# Designing a nanobody against a Veillonella DUF3343 protein

The surface covered by this nanobody (VHH) consisted of a helix bearing both charged and nonpolar side chains, together with the neighboring strands and loops of a DUF3343 domain-containing protein from Veillonella. All structures and outcomes here were computed by a model that predicts protein complexes, and none was measured in a lab.

Target sequence: MLTTKPTLIITFPTTTQTMAAERCCEHHHLPGRLVPIPAILSAGCGLSWAADPSDKEGLLRAFADDGITYETVTVIDL

Starting nanobody: EVQLVESGGGLVQTGDSLRLSCAASGSLSSNSTMAWFRQAPGKQRELVARVRSDGSTYYADFAKVRFTISRDTAKQTVYLQMSSLRPEDTAVYYCAVLSVEGQYWGQGTQVTVSS

The two are predicted to dock like this:
Amino acid sequence: MLTTKPTLIITFPTTTQTMAAERCCEHHHLPGRLVPIPAILSAGCGLSWAADPSDKEGLLRAFADDGITYETVTVIDL
Amino acid sequence: EVQLVESGGGLVQTGDSLRLSCAASGSLSSNSTMAWFRQAPGKQRELVARVRSDGSTYYADFAKVRFTISRDTAKQTVYLQMSSLRPEDTAVYYCAVLSVEGQYWGQGTQVTVSS
């Protein structure tokens, strides 16, 4: 389908970490956007960070440098 | 416990404007983020826009020109002003709040744009 593509999804253990991750990305001009956690990863509510898979290493390094704890890092078709 | 009360959806014609409102009951931290998402039939829920407590905004590409998000901190209310509505904007619009107390979602309000 024209609307699906491999997408990097990063989840966080708390809302506080999710908000910190978005702020980190804005401050450092890192790629991505907030999305609801895809249903395949979680039946519950919550928000995650979505980006191109090629941005994985840069995002994870920046999160680690800022002390942001992420929970799940996976690529899924959206 | 935070509860979200949405209003402003409805049936409109192409080219019309609508203003969605969502008020949060209960106490929110000063660092809360308020947002609008939408979900069209058969599609995944997608971010429309969000506004942080400091007033900074982010818009999805489809929303940058035609939609404006704003918040009234005293009323703990977020608004979405939608202009030049098109049939592809037809969706359930959900309000969301991210705060240290948690992540909260409204029940959604239907927006239907007829041609």

Numbering runs sequentially along each chain and follows no antibody scheme. At the start, the nanobody's CDR2 faced target E22, R23 and E26, its CDR3 lay over T15, M19, G46 and L47, and its framework reached P36, C45, L47 and L78. Replacements are always in the nanobody, and each trial was built on and compared with the working design, the best one up to that point.

## The CDR loops along the target helix

Trial 1 combined S32K, R52T and Q103R. S32 in CDR1 had no lasting contact, R52 in CDR2 formed salt bridges with target E22 and E26, and Q103 in CDR3 hydrogen-bonded to target T15 and the L47 backbone. The predicted effect was negative, and the model could not place the variant reliably. Losing the salt bridges may have mattered, but the three changes could not be separated.

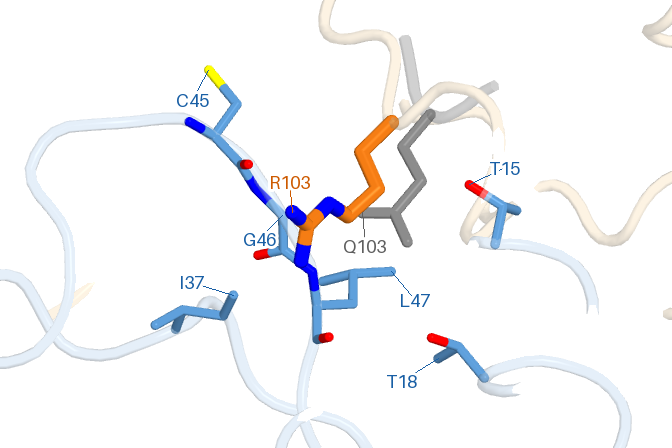
Q103R overlaid on the earlier pose near T15, G46 and L47, with the old side chain gray, the new one orange and target residues blue. Each close-up shows one of several predicted models, with close polar atoms joined by dashes; the description keeps to bonds found in a majority of the models.

Trial 2 made Y58R in CDR2, where the tyrosine only grazed target R33. It scored below the working design. No dependable pose emerged to show why.

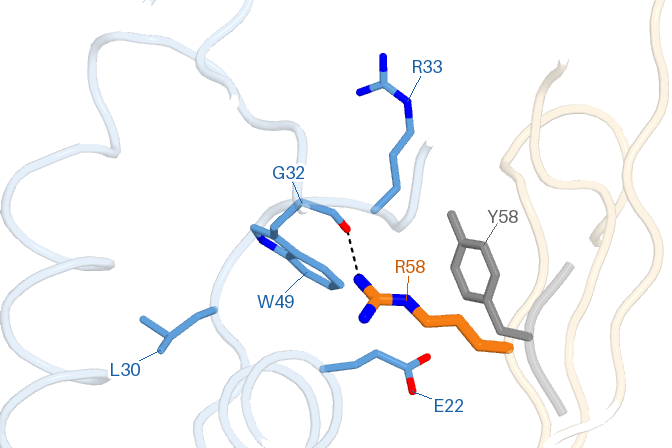
Y58R near target E22, R33 and W49.

Trial 3 paired Y58R with T33M, at a CDR1 threonine that just brushed target M19. Predicted binding was much stronger, and both replacements were kept. M33 packed against target M19 and L34, R58 formed a salt bridge with E22, and CDR3 gained contacts with T15 and T18. Since Y58R alone had lost ground, the longer, nonpolar methionine probably seated the nanobody so that the arginine could reach its partner. T33M was never tested alone.

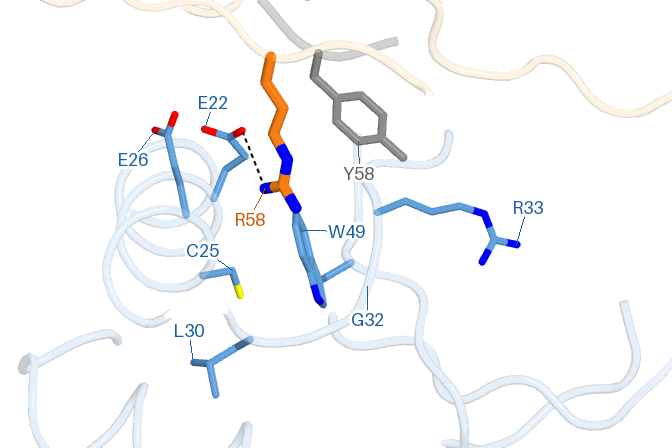
Y58R beside target E22, E26 and W49.

Trial 4 made T57S, R58Y and S99A. In CDR2, T57 skimmed target E26 and R58 paired with E22, while the backbone of S99 in CDR3 hydrogen-bonded to T15. The set was predicted to destabilize the complex. Neither S57 nor Y58 held a contact and A99 kept only glancing ones, so two lost polar links were the likely cost.

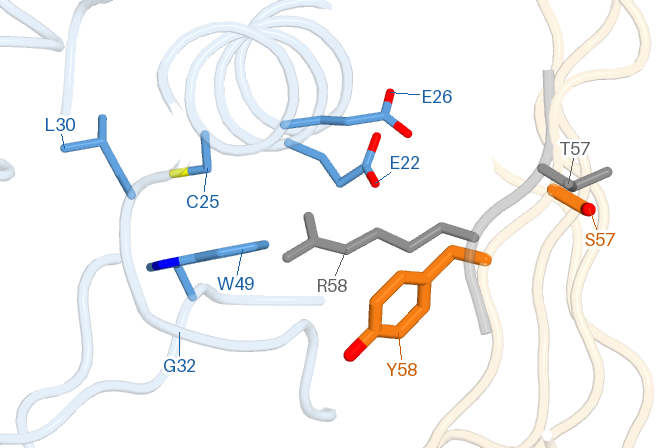
R58Y and T57S near target E22, C25 and E26.

Trial 5 combined R58Y, at that same salt bridge, with V100I, whose CDR3 valine lightly touched target T15, T16 and M19. It scored below the working design. Y58 found no partner, I100 added little, and the S99 hydrogen bond disappeared. As in trial 4, both links were lost, leaving their separate worth uncertain.

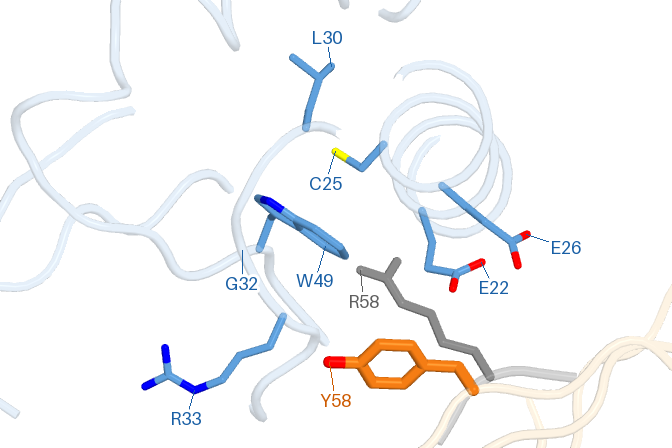
R58Y near target E22, E26 and R33.

Trial 6 made D54R in CDR2, where the aspartate formed a salt bridge with target R23. Predicted binding was weaker. R54 made no stable contact, plausibly because its positive charge was repelled by R23.

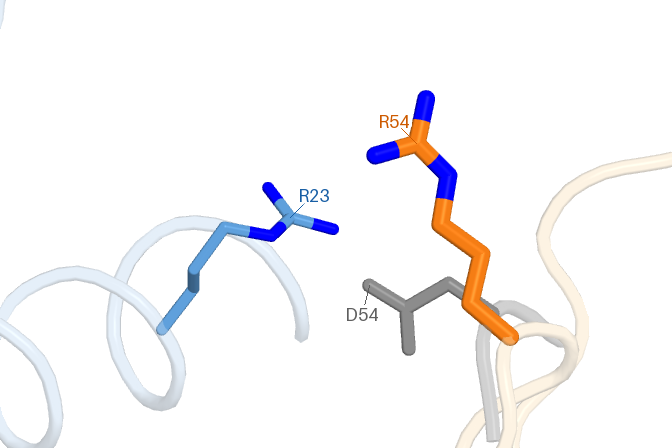
D54R opposite target R23.

## The interface around M19 and E22

Trial 7 combined R52I, S99W and V100N. By then R52 paired with target E22, hydrogen-bonded to the M19 backbone and lay against M19 and the like-charged R23. S99 bonded to T15, and V100 made only light contact. The predicted effect was strongly negative, with no reliable pose. Either the missing arginine or the bulky tryptophan could have been responsible.

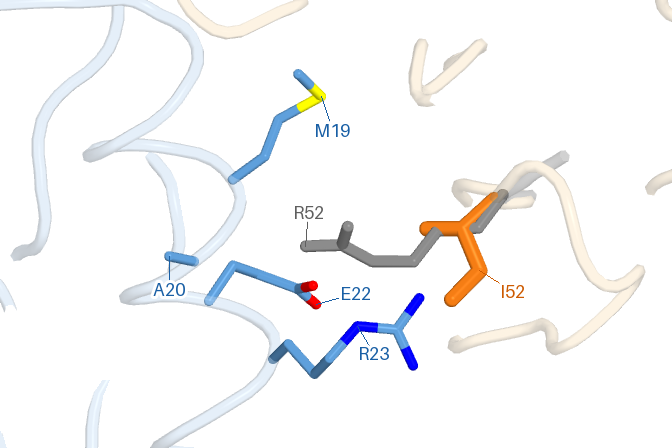
R52I overlaid on the earlier pose near target M19, E22 and R23.

Trial 8 changed that same arginine alone, with R52Y. The variant scored far below the working design and could not be placed with confidence. Tyrosine can pack and hydrogen-bond but cannot form a salt bridge, which suggests that this site needed arginine's charge and flexible reach.

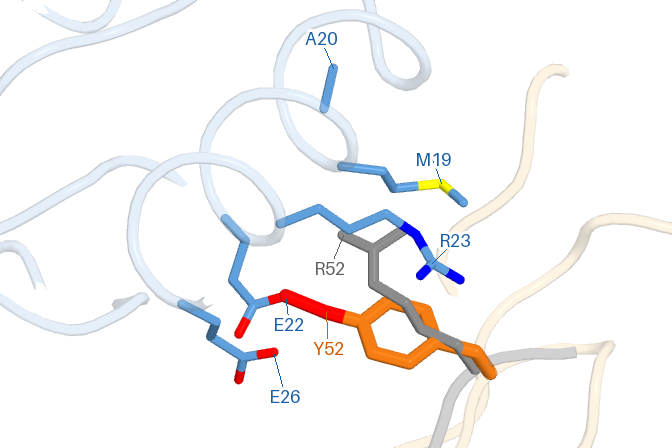
R52Y near target M19, E22, R23 and E26.

Trial 9 made R58H and L98W. R58 paired with target E22, and L98 in CDR3 nestled against T18, M19 and L47. Together they were predicted to destabilize the complex greatly, and the pose became uncertain. Histidine is shorter and mostly neutral, while tryptophan may have overfilled the leucine's space.

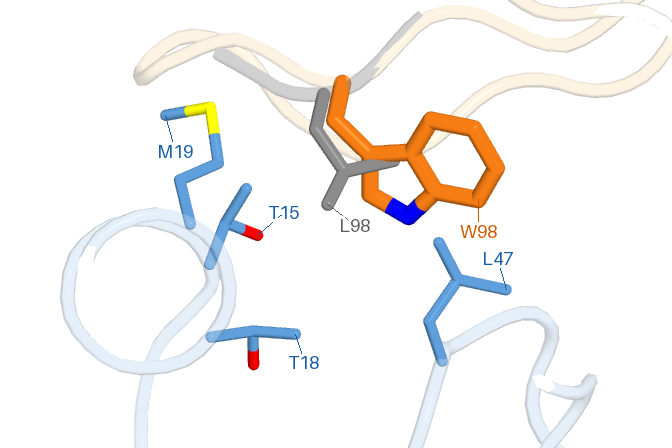
L98W among target T15, T18, M19 and L47.

Trial 10 combined S32L, R52L and R58I, replacing a serine that grazed target M19 and two arginines that paired with E22. Predicted binding was much weaker. The model found no convincing arrangement, consistent with nonpolar side chains being unable to replace both salt bridges.

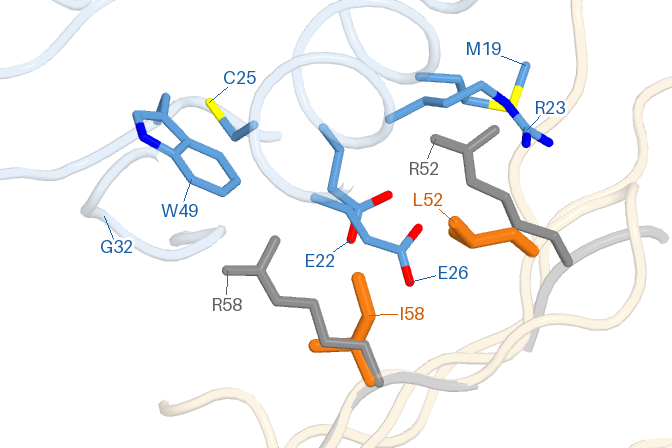
R52L and R58I overlaid on the earlier pose near target M19, E22 and E26.

## CDR3 and the rim of the interface

Trial 11 made S32F, V100D and Q103E. S32 brushed target M19, V100 brushed T15, T16 and M19, and Q103 lay against T15 and G46 while bonding to the L47 backbone. The predicted effect was positive, and all three entered the working design. D100 hydrogen-bonded to target T16, and E103 to the backbones of both G46 and L47, while F32 still only grazed M19. Carboxylates are good hydrogen-bond acceptors, so the new bonds may have outweighed the contacts lost with L34, T18 and C45. No single replacement could be credited.

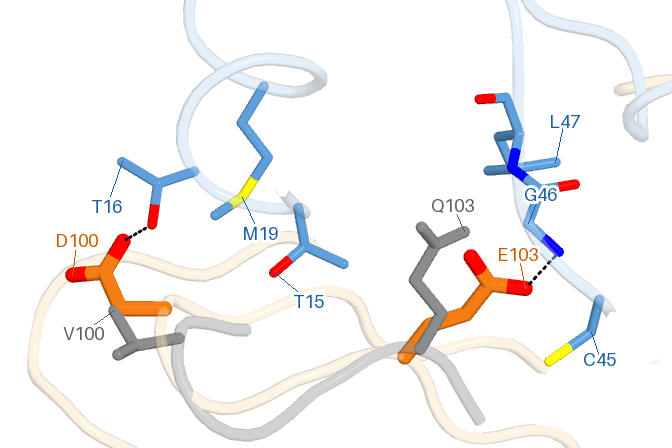
Q103E and V100D near target T16, G46 and L47.

Trial 12 paired F32W, at the light contact with target M19, with R58P, at the E22 salt bridge. It scored far below the working design and gave no trustworthy pose. Proline removed the charge and may have distorted the backbone, though the larger tryptophan could also have contributed.

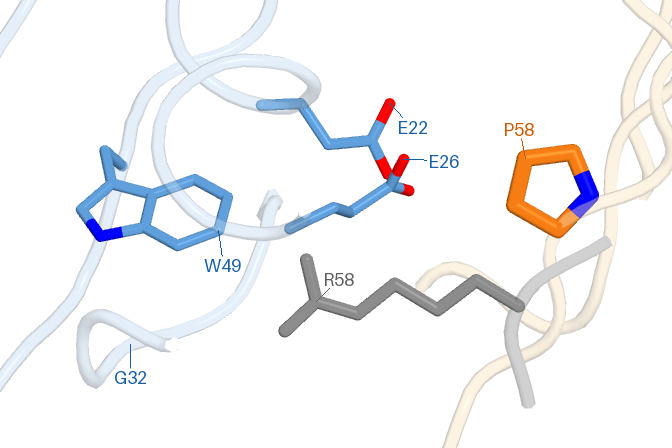
R58P near target E22, E26 and W49.

Trial 13 made T57E, where the threonine skimmed target E26. Predicted binding was essentially unchanged, so T57 stayed. E57 remained just as peripheral. The salt bridge between nanobody D54 and target R23 vanished, suggesting that it was dispensable.

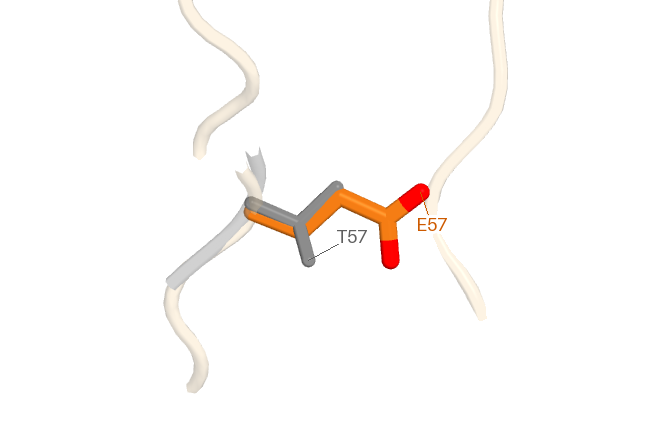
T57E, with no target residue close enough to be drawn.

Trial 14 combined M33V, R58Y and D100A, at residues that respectively packed against target M19, paired with E22 and hydrogen-bonded to T16. The predicted effect was strongly negative. V33 still reached M19, but Y58 and A100 made only faint contacts. The two lost polar interactions offered a likely explanation, although the shorter valine may have shared the blame.

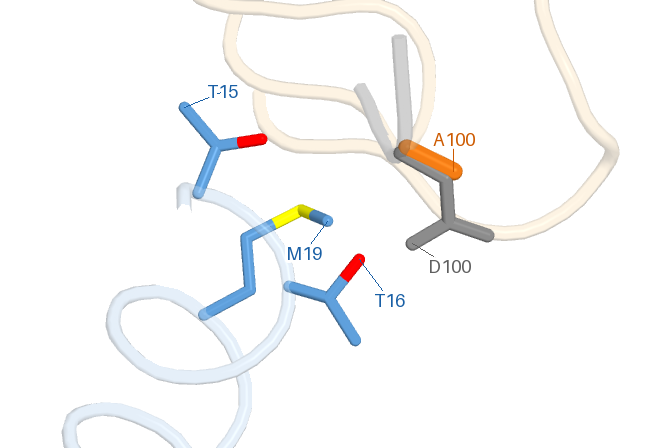
D100A near target T15, T16 and M19.

## The acidic patch and its neighbors

Trial 15 made R50K in CDR2, where the arginine formed salt bridges with target E22 and E26. This was predicted to destabilize the complex. K50 kept both bridges, but nanobody R58 lost its bridge to E22 and R52 lost its bond to the M19 backbone, while gaining a bridge to E26. The lysine may have competed with R58 for the same glutamate.

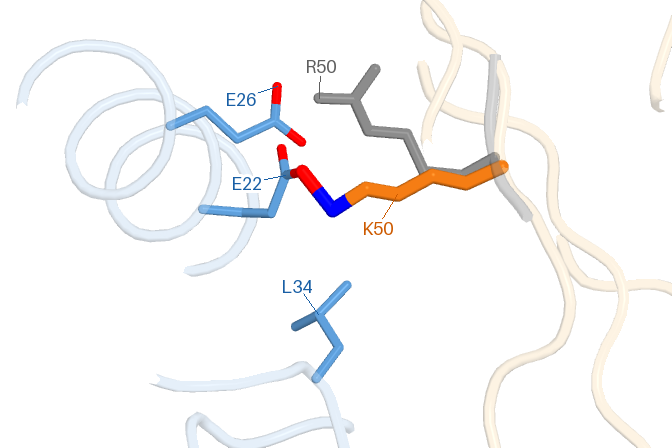
R50K near target E22, E26 and L34.

Trial 16 made N31Y in CDR1, where the asparagine lightly touched target T16 and M19. Predicted binding was much weaker, and the nanobody had no well-defined placement. Such slight contacts did not explain the drop, though the ring may have lacked room.

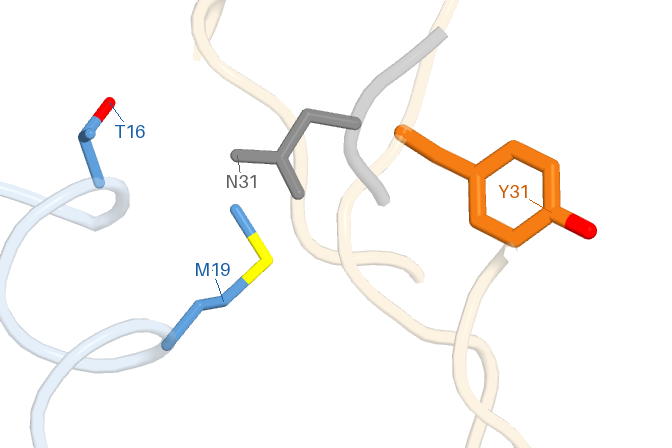
N31Y overlaid on the earlier pose near target T16 and M19.

Trial 17 combined R58L, L98F and D100E. R58 paired with target E22, L98 rested on M19 and L47, and D100 bonded to T16. The variant scored far below the working design. L58 merely grazed E22, F98 kept L47 but lost M19, and E100 lost the T16 bond. Nanobody S99 and E103 each lost a hydrogen bond too, suggesting that the larger side chains had shifted CDR3.

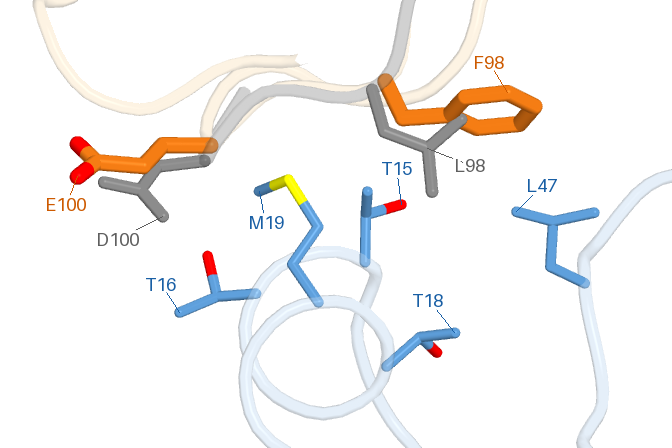
L98F and D100E near target T16, M19 and L47.

Trial 18 made R50L, at the arginine bridging target E22 and E26. It was predicted to stabilize the complex and was kept. L50 packed against E22, nanobody R52 gained a salt bridge with E26, and N31 hydrogen-bonded to target R23, while a few contacts, including the D54 bridge, were lost. Taken with the lysine result, this suggests that three positive side chains had crowded two glutamates, and that leucine filled the space without competing.

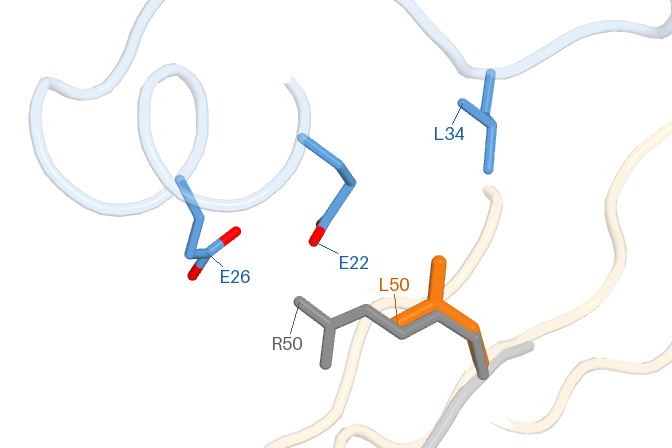
R50L near target E22, E26 and L34.

## What this target wants from a binder

The best design came from trial 18 and carried S32F, T33M, R50L, Y58R, V100D and Q103E. It scored far above the starting nanobody, with a confidently predicted interface.

Final nanobody: EVQLVESGGGLVQTGDSLRLSCAASGSLSSNFMMAWFRQAPGKQRELVALVRSDGSTRYADFAKVRFTISRDTAKQTVYLQMSSLRPEDTAVYYCAVLSDEGEYWGQGTQVTVSS

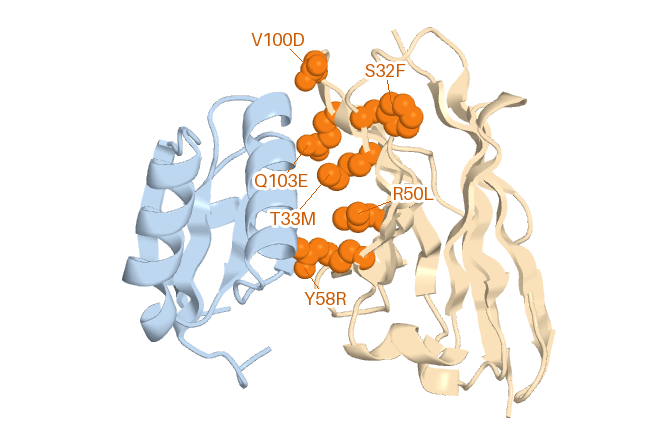
The final complex, with the target pale blue, the nanobody pale orange and side chains that differ from the start as orange spheres.

The predictions favor arginines at nanobody positions 52 and 58, both pairing with target E22 and E26, and a nonpolar leucine beside them at 50. Support for R52 included a single replacement, whereas R58 was only ever removed along with other residues and was favorable only with M33 present. That methionine covered target M19, while L98 fitted against T18, M19 and L47, and framework F37 and R45 rested on L47 and P36.

In CDR3, the predictions favor hydrogen-bond partners: the S99 backbone for target T15, a short aspartate at 100 for T16, and a glutamate at 103 for the G46 and L47 backbones. The two acids were introduced together with F32, so their individual value remained uncertain.

The predictions argue against tyrosine at 31 or 52, lysine at 50 and arginine at 54 opposite target R23. More tentatively, they disfavor aromatic rings at 98 and removing the charge at 58 once M33 is in place.